The target is a DUF721 domain-containing protein: MRRMTPAKRYSRRRLERFVAEIVSLAKDLCPEAEIRVKIPGYEELDAWVEVVVADEMVEEVSDRLHERTSQIFDEENYWIGVHVVERSLRQKPKEQSE

The starting antibody Fv, numbered sequentially along each chain, is: VH: EVQLVQSGAEVKKPGESLKISCKGSGYSFADYFTSWVRQMPGKGLEWMGFILPEFSLINYAPSFQGQVTISADKSISTAYLQWSSLKASDTAMYYCARDEDTDEADYLDSWGQGTLVTVSS VL: DIQMTQSPSSLSASVGDRVTITCRASQSINNELAWYQQKPGKAPKLLIYAASKLQSGVPSRFSGSGSGTDFTLTISSLQPEDFATYYCQQQEYDPFTFGQGTKVEIK

This is the structural model for those sequences.
Amino acid sequence: MRRMTPAKRYSRRRLERFVAEIVSLAKDLCPEAEIRVKIPGYEELDAWVEVVVADEMVEEVSDRLHERTSQIFDEENYWIGVHVVERSLRQKPKEQSE
Amino acid sequence: EVQLVQSGAEVKKPGESLKISCKGSGYSFADYFTSWVRQMPGKGLEWMGFILPEFSLINYAPSFQGQVTISADKSISTAYLQWSSLKASDTAMYYCARDEDTDEADYLDSWGQGTLVTVSS
Amino acid sequence: DIQMTQSPSSLSASVGDRVTITCRASQSINNELAWYQQKPGKAPKLLIYAASKLQSGVPSRFSGSGSGTDFTLTISSLQPEDFATYYCQQQEYDPFTFGQGTKVEIK
């Protein structure tokens, strides 16, 4: 279900631009971050971005990414979900590449 | 004043490498998508892929994935198209274009002059 | 991939004629359709975007219409400088495919 904001054109290209910005910000904050992107996102989200960082970085990275995704939603009406996860919760190497 | 200026024509042999360039001016180059378009002799236009330099976002048409590399250097407002090993079938005109992504639409609003690449044995 | 089928592939017309070129998408692309003009030896030039919006500097004799799958470029009164090949392109779905082109010749 799409957002109810009137008259805004949905653009896959603009969504990809914003997702790439979020990924870039995560890597600037935490170069070793592991990032996964899902387009479309879950349920009503336009995209979903999962970011795995060192445990001590979770709060800062989460705050910074959510600040930016909130601005994107307010200014452009694209709804990008972000989930920042502690690396210790994701200890095992990923073997299930889809 | 938006301009895209491409590197000059190339005559190459099969197996040689090549990197052609597209320099944008009159706009914030890194903030716009740049698309590459191929036109084989006597044929129509084929979209090859784009790059958004600001965030290193690159996408390829499936038929060009693995066949060419698209890249950019933001510091000199230049996009590149390159081959590691040219084939005779790569003989074509190659255009770059500013690929606008507005709230209203997406379109190729400014084009470079083209780079003719000739690959012959 | 979305196929873009133009018709006719070529046509000849006299100065002053009304010329219509069609473009059909293999699935809906909403209004994400652009028209380009390419003269021999030159880069393409944008004429119409969003199916119907005229690019700045393009003569008003050019117009576009349609949405979904069927689109039309119309030249209301053909001029000698309109000798060119015309391409449609969709940018709704990757890859952003072009039609095969329509060559317009002036009698």

All structures and outcomes described here are computed predictions, and no binding has been measured.

The first round tests heavy D101H + heavy D106N + light E32D. Once these substitutions are introduced, the Fv is predicted to become a far weaker binder. In the starting design, heavy D101 forms salt bridges with target R14 and R17, while heavy D106 and light E32 both pair with target R9. The variant cannot be placed reliably on the target. Removing two negative charges and shortening a third acidic side chain probably leaves these arginines poorly matched, although the individual effects cannot be separated. The starting design is retained.

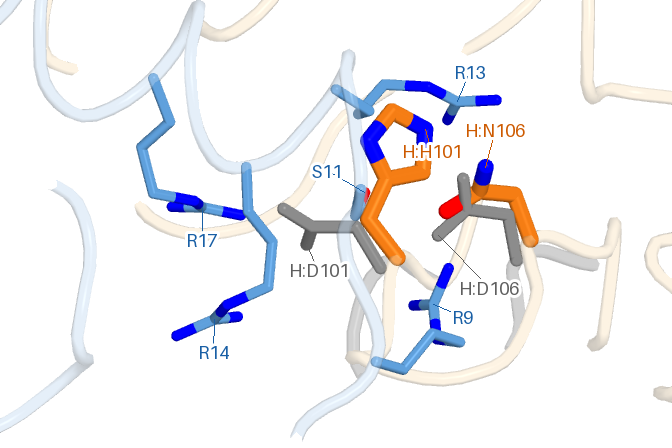
Heavy D101H + heavy D106N overlaid on the earlier pose, with old side chains in gray, new ones in orange and target R9, S11, R13, R14 and R17 in blue. These views use one predicted model apiece and draw its polar contacts as dashes; the text follows the consensus of the predictions, so the two can differ.

With heavy F33V + heavy D106E in place, the target is predicted to be engaged far less well than by the starting design. Heavy F33 originally lies against target R13 and R17, and heavy D106 against R13 as it pairs with R9. No dependable binding arrangement emerges for the variant, which is dropped. Valine lacks the broad ring that suits arginine packing, and glutamate holds its charge farther out than aspartate, so either change could be responsible.

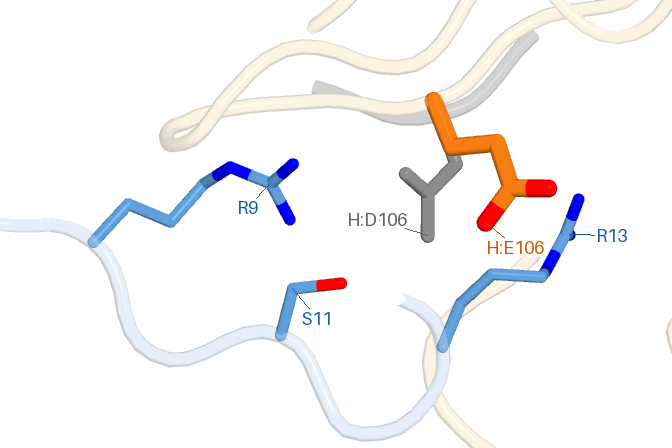
Heavy D106E overlaid on the earlier pose, beside target R9, S11 and R13.

Carrying heavy F33A alone, the Fv is predicted to bind far worse than the starting design. The ring that supported target R13 and R17 is gone, and the position of the Fv on the target becomes uncertain. This isolates heavy F33 as important and suggests that its loss could have been enough to explain the previous round. Phenylalanine stays.

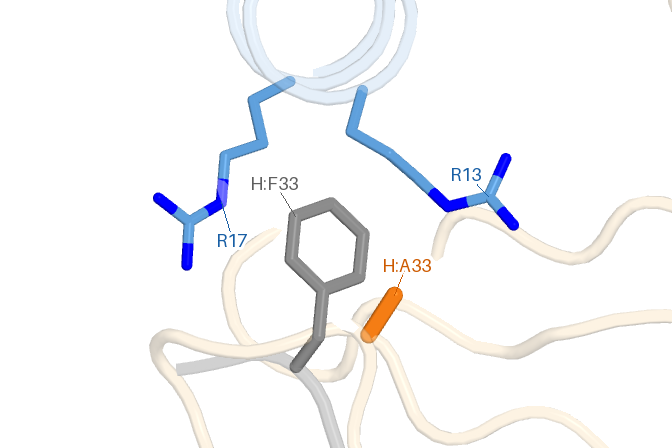
Heavy F33A with target R13 and R17.

Benchmarked against the starting design, the heavy F33Y variant ranks about equally for predicted binding. Tyrosine still rests against target R13, though no longer against R17. Nearby, heavy D101 loses its packing with target R14 and its salt bridge to R17, and heavy D103 loses its salt bridge to target K8. An aromatic ring at heavy position 33 thus appears sufficient to preserve the interface, but the added hydroxyl brings no net benefit and is not adopted.

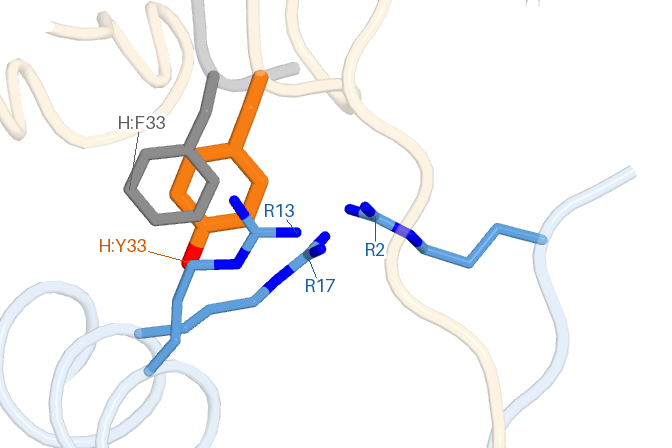
Heavy F33Y with target R2, R13 and R17.

Heavy Y32H is expected to raise affinity for the target. Both tyrosine and the smaller histidine only graze target R17 from this CDR-H1 position, so the contacts do not explain the gain. The variant becomes the best design so far.

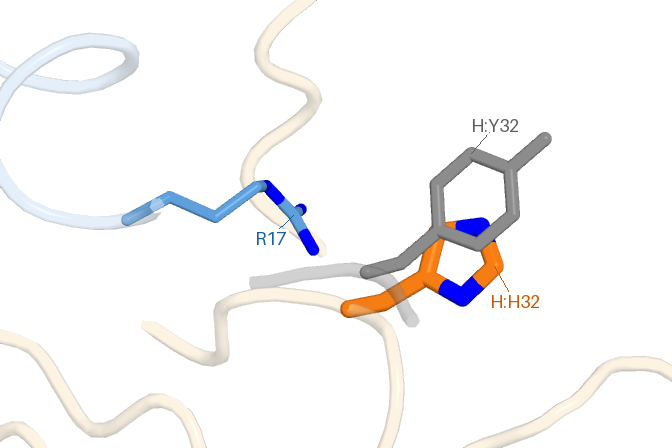
Heavy Y32H with target R17.

Once heavy S35N + heavy A105Y is introduced, the Fv is predicted to bind far more weakly than the best design so far. Heavy position 35 gains a marginal contact with target R13, while heavy position 105 trades a light touch on target R9 for equally faint ones on K8 and S11. Elsewhere in CDR-H3, heavy T102 and E104 lose their backbone hydrogen bonds to target R9, and heavy D103 loses its salt bridge to target R14. The bulky tyrosine may displace the loop, but the asparagine could also contribute. Neither is kept.

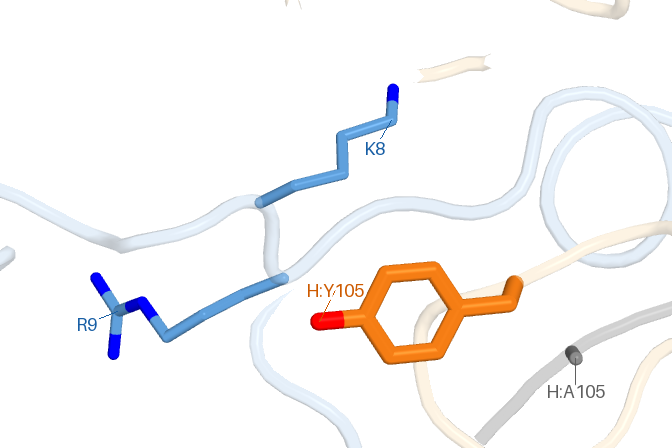
Heavy A105Y with target K8 and R9.

With heavy S56G + heavy D103E + light F96Y in place, modelled binding is better than for the best design so far. Heavy position 56, in CDR-H2, has no lasting target contact before or after. Heavy E103 makes a backbone hydrogen bond to target R9 and lacks the aspartate's salt bridge to R14, while remaining near the like-charged target E76. In CDR-L3, light Y96 meets target R13 more lightly than phenylalanine did. Target E16 gains a hydrogen bond from heavy N59 and is no longer close to the acidic light D94. These friendlier surroundings for E16 may explain the improvement, but no single substitution can be credited. All three are carried forward.

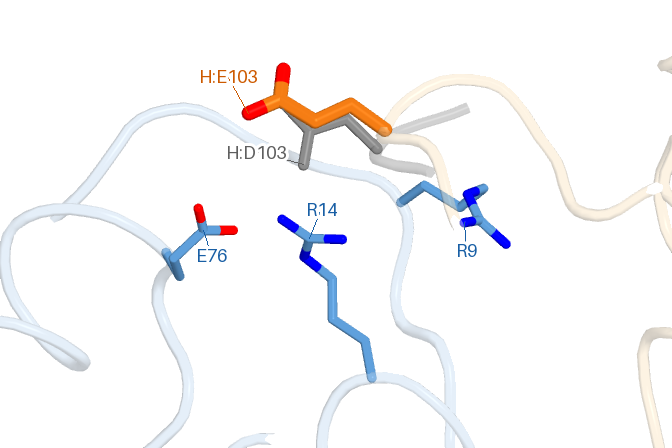
Heavy D103E with target R9, R14 and E76.

Carrying heavy F55D + heavy D106N, the Fv is predicted to bind far worse than the best design so far. Beforehand, heavy F55 in CDR-H2 covers A20 and E21 on a target helix, and heavy D106 pairs with both target R9 and R13. The variant has no well-defined placement and is discarded. It plausibly suffers twice, by putting a negative charge where a ring lay against target E21 and by removing a charge that the arginines favor.

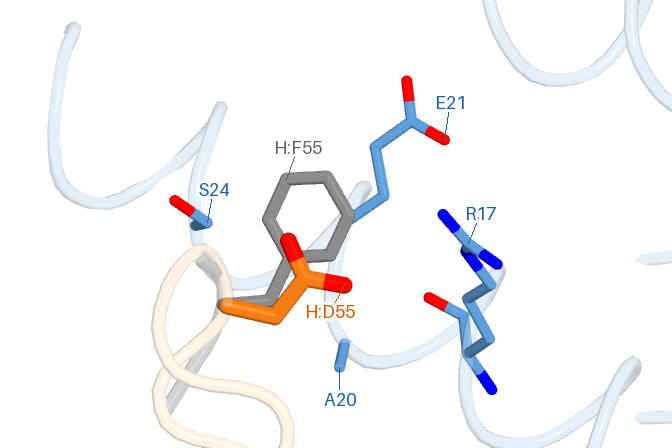
Heavy F55D overlaid on the earlier pose, beside target R17, A20, E21 and S24.

Benchmarked against the best design so far, the heavy E100L + heavy E104I variant ranks higher for predicted binding. Heavy L100 only brushes target R13, where the glutamate made a backbone hydrogen bond, and heavy I104 keeps the backbone hydrogen bond to target R9. Heavy D101 now settles against target R13 and R14. Neither glutamate formed a salt bridge with the target, so their charges may be dispensable, and hydrophobic replacements may help seat CDR-H3. The pair is adopted, with the share of each unresolved.

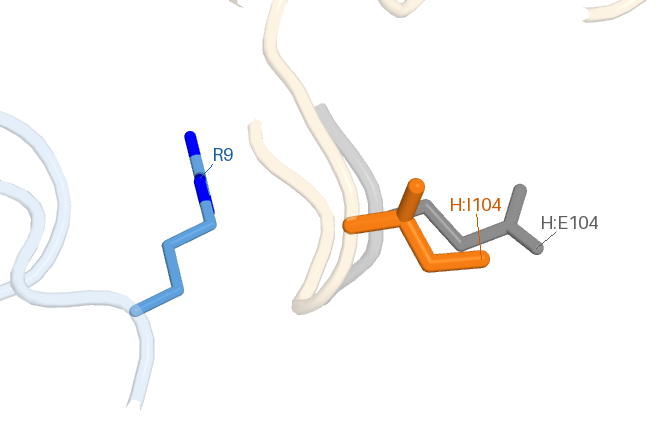
Heavy E104I with target R9.

Heavy D106T is expected to lower affinity for the target. The aspartate's salt bridges to target R9 and R13, and its packing against R13, give way to a hydrogen bond to R9. Heavy D101 gains a salt bridge to target R9 but loses the one to R17, which also loses its backbone hydrogen bond with heavy D31. A neutral hydroxyl seems an incomplete substitute for a carboxylate between arginines in this background, and the aspartate is retained.

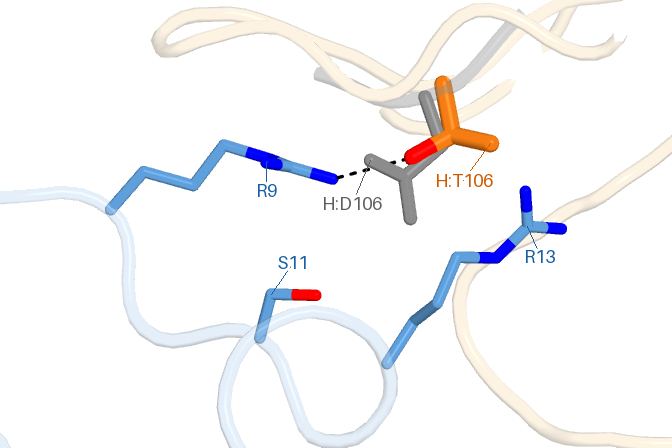
Heavy D106T with target R9, S11 and R13.

Once heavy L100M + heavy D106T is introduced, the Fv is predicted to become a weaker binder than the best design so far. Methionine loses the leucine's slight contact with target R13, and threonine again offers only a hydrogen bond to target R9. Heavy D101 pairs with target R9 at the expense of R14 and R17, and heavy D31 again releases R17. Methionine does not appear to offset the lost aspartate, and the pair is set aside.

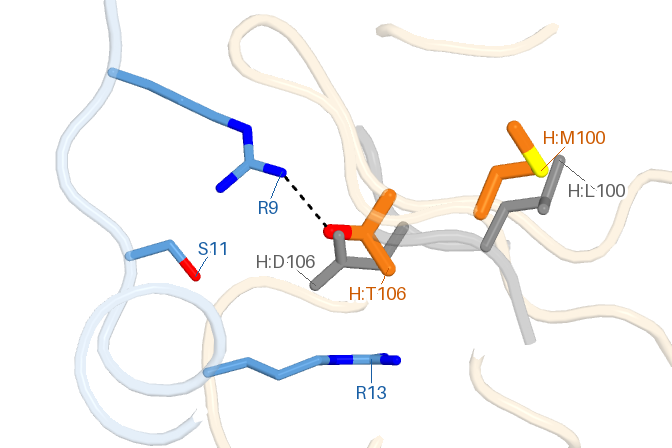
Heavy L100M + heavy D106T with target R9, S11 and R13.

With light Y96L in place, the target is predicted to be engaged less well than by the best design so far. In that design the tyrosine lies against target R13, which leucine scarcely reaches. Target R13 also loses its salt bridge with heavy D106 and its hydrogen bond with light Q91. New salt bridges from light D94 to target R13 and from heavy D31 to target R17 do not make up the difference, nor does a hydrogen bond from heavy D106 to target S11. The ring probably helps hold R13 among its partners, and it stays.

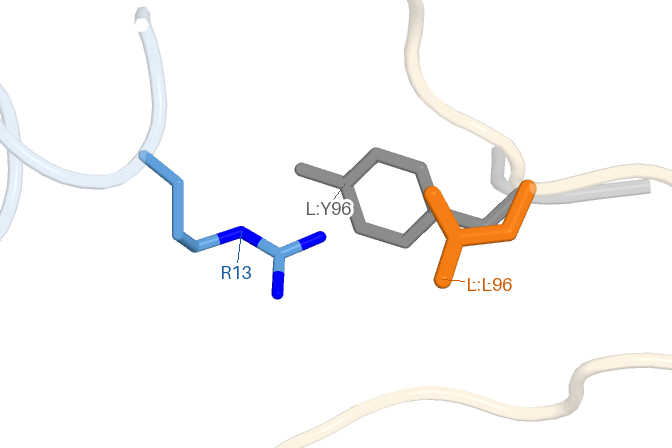
Light Y96L with target R13.

Carrying heavy F55D + heavy L57Q + heavy D106A, the Fv is predicted to bind far worse than the best design so far. Before the change, heavy F55 covers target A20, E21 and S24, and heavy L57 lies against target E16 and A20. Afterwards, no reliable complex is obtained. Polar side chains likely suit the surface around target A20 poorly, and alanine cannot replace the salt bridges from heavy D106 to target R9 and R13. These effects are not separable, and none of the substitutions is kept.

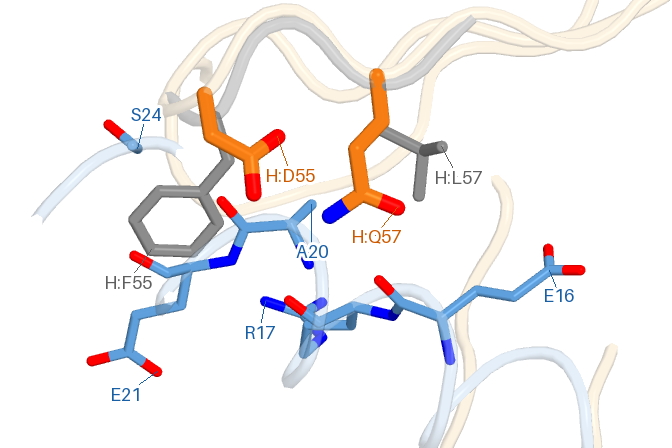
Heavy F55D + heavy L57Q overlaid on the earlier pose, beside target E16, R17, A20, E21 and S24.

Benchmarked against the best design so far, the variant with heavy L100M alone ranks about equally for predicted binding. Methionine, like leucine, makes only glancing contact with target R13, so this position seems to accept either hydrophobic side chain. This also points to heavy D106T as the liability when the two were combined. Leucine is retained.

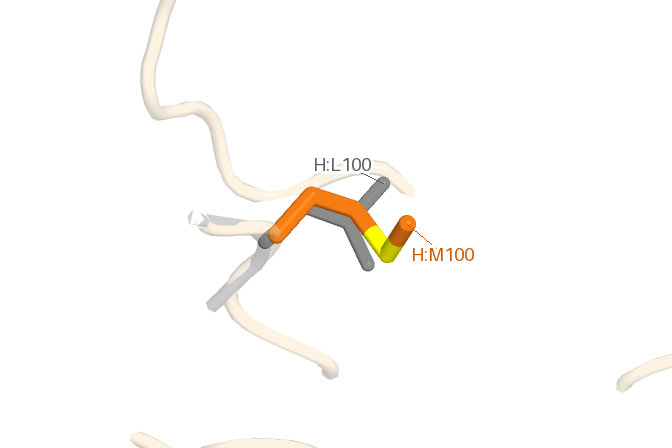
A close view of heavy L100M.

Heavy L100M + heavy D106T + light E92M is expected to leave affinity roughly intact. Heavy T106 lacks the aspartate's salt bridges but hydrogen bonds to target R9 and this time keeps the packing against R13. Heavy M100 makes no persistent target contact, nor does either residue at light position 92. Heavy E103 gains packing against target E76, while heavy D31 and L52 lose contacts with target R17, and heavy L57 with target E16. Comparison with heavy L100M + heavy D106T suggests that light E92M compensates for the threonine, presumably indirectly. With no net gain, the variant is not adopted.

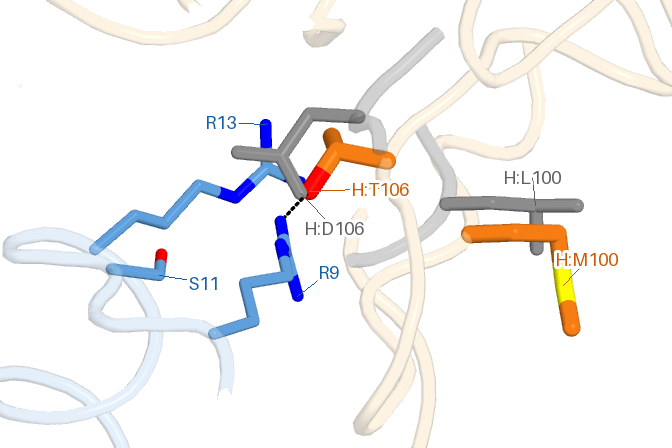
Heavy L100M + heavy D106T beside target R9, S11 and R13.

The best design overall carries heavy Y32H + heavy S56G + heavy E100L + heavy D103E + heavy E104I + light F96Y. It has a confidently modelled interface and is predicted to bind far better than the starting Fv.

Its sequence is: VH: EVQLVQSGAEVKKPGESLKISCKGSGYSFADHFTSWVRQMPGKGLEWMGFILPEFGLINYAPSFQGQVTISADKSISTAYLQWSSLKASDTAMYYCARDLDTEIADYLDSWGQGTLVTVSS VL: DIQMTQSPSSLSASVGDRVTITCRASQSINNELAWYQQKPGKAPKLLIYAASKLQSGVPSRFSGSGSGTDFTLTISSLQPEDFATYYCQQQEYDPYTFGQGTKVEIK

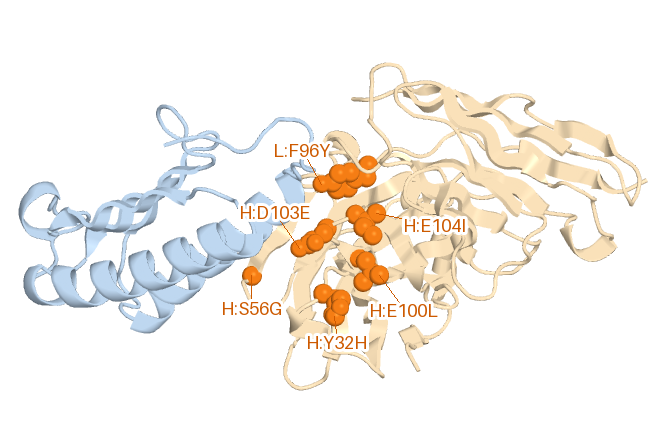
The final complex, with the target in pale blue, the Fv in pale orange and side chains that differ from the start as orange spheres.

The predictions favor a binder that meets target R9, R13, R14 and R17 with well-placed acids and aromatic rings. Heavy D99, D101 and D106 and light E32 supply the salt bridges, light Q91 hydrogen bonds to target R13, and heavy positions 102 to 104 hold target R9 through backbone hydrogen bonds. Heavy F33, heavy F50 and light Y96 surround target R13, and a ring is preferred over the smaller side chains tried at heavy 33 and light 96. Heavy F55 and L57 provide hydrophobic cover around target A20, although they were only changed in combinations. Negative charge is not needed everywhere, since heavy positions 100 and 104 do well with hydrophobic residues. The predictions argue against removing the rings at heavy 33 and light 96 or neutralizing heavy D106 without a compensating change. On the less direct evidence of combined substitutions, they also disfavor losing the charge of heavy D101, making heavy 55 and 57 polar, and adding bulk at heavy 105.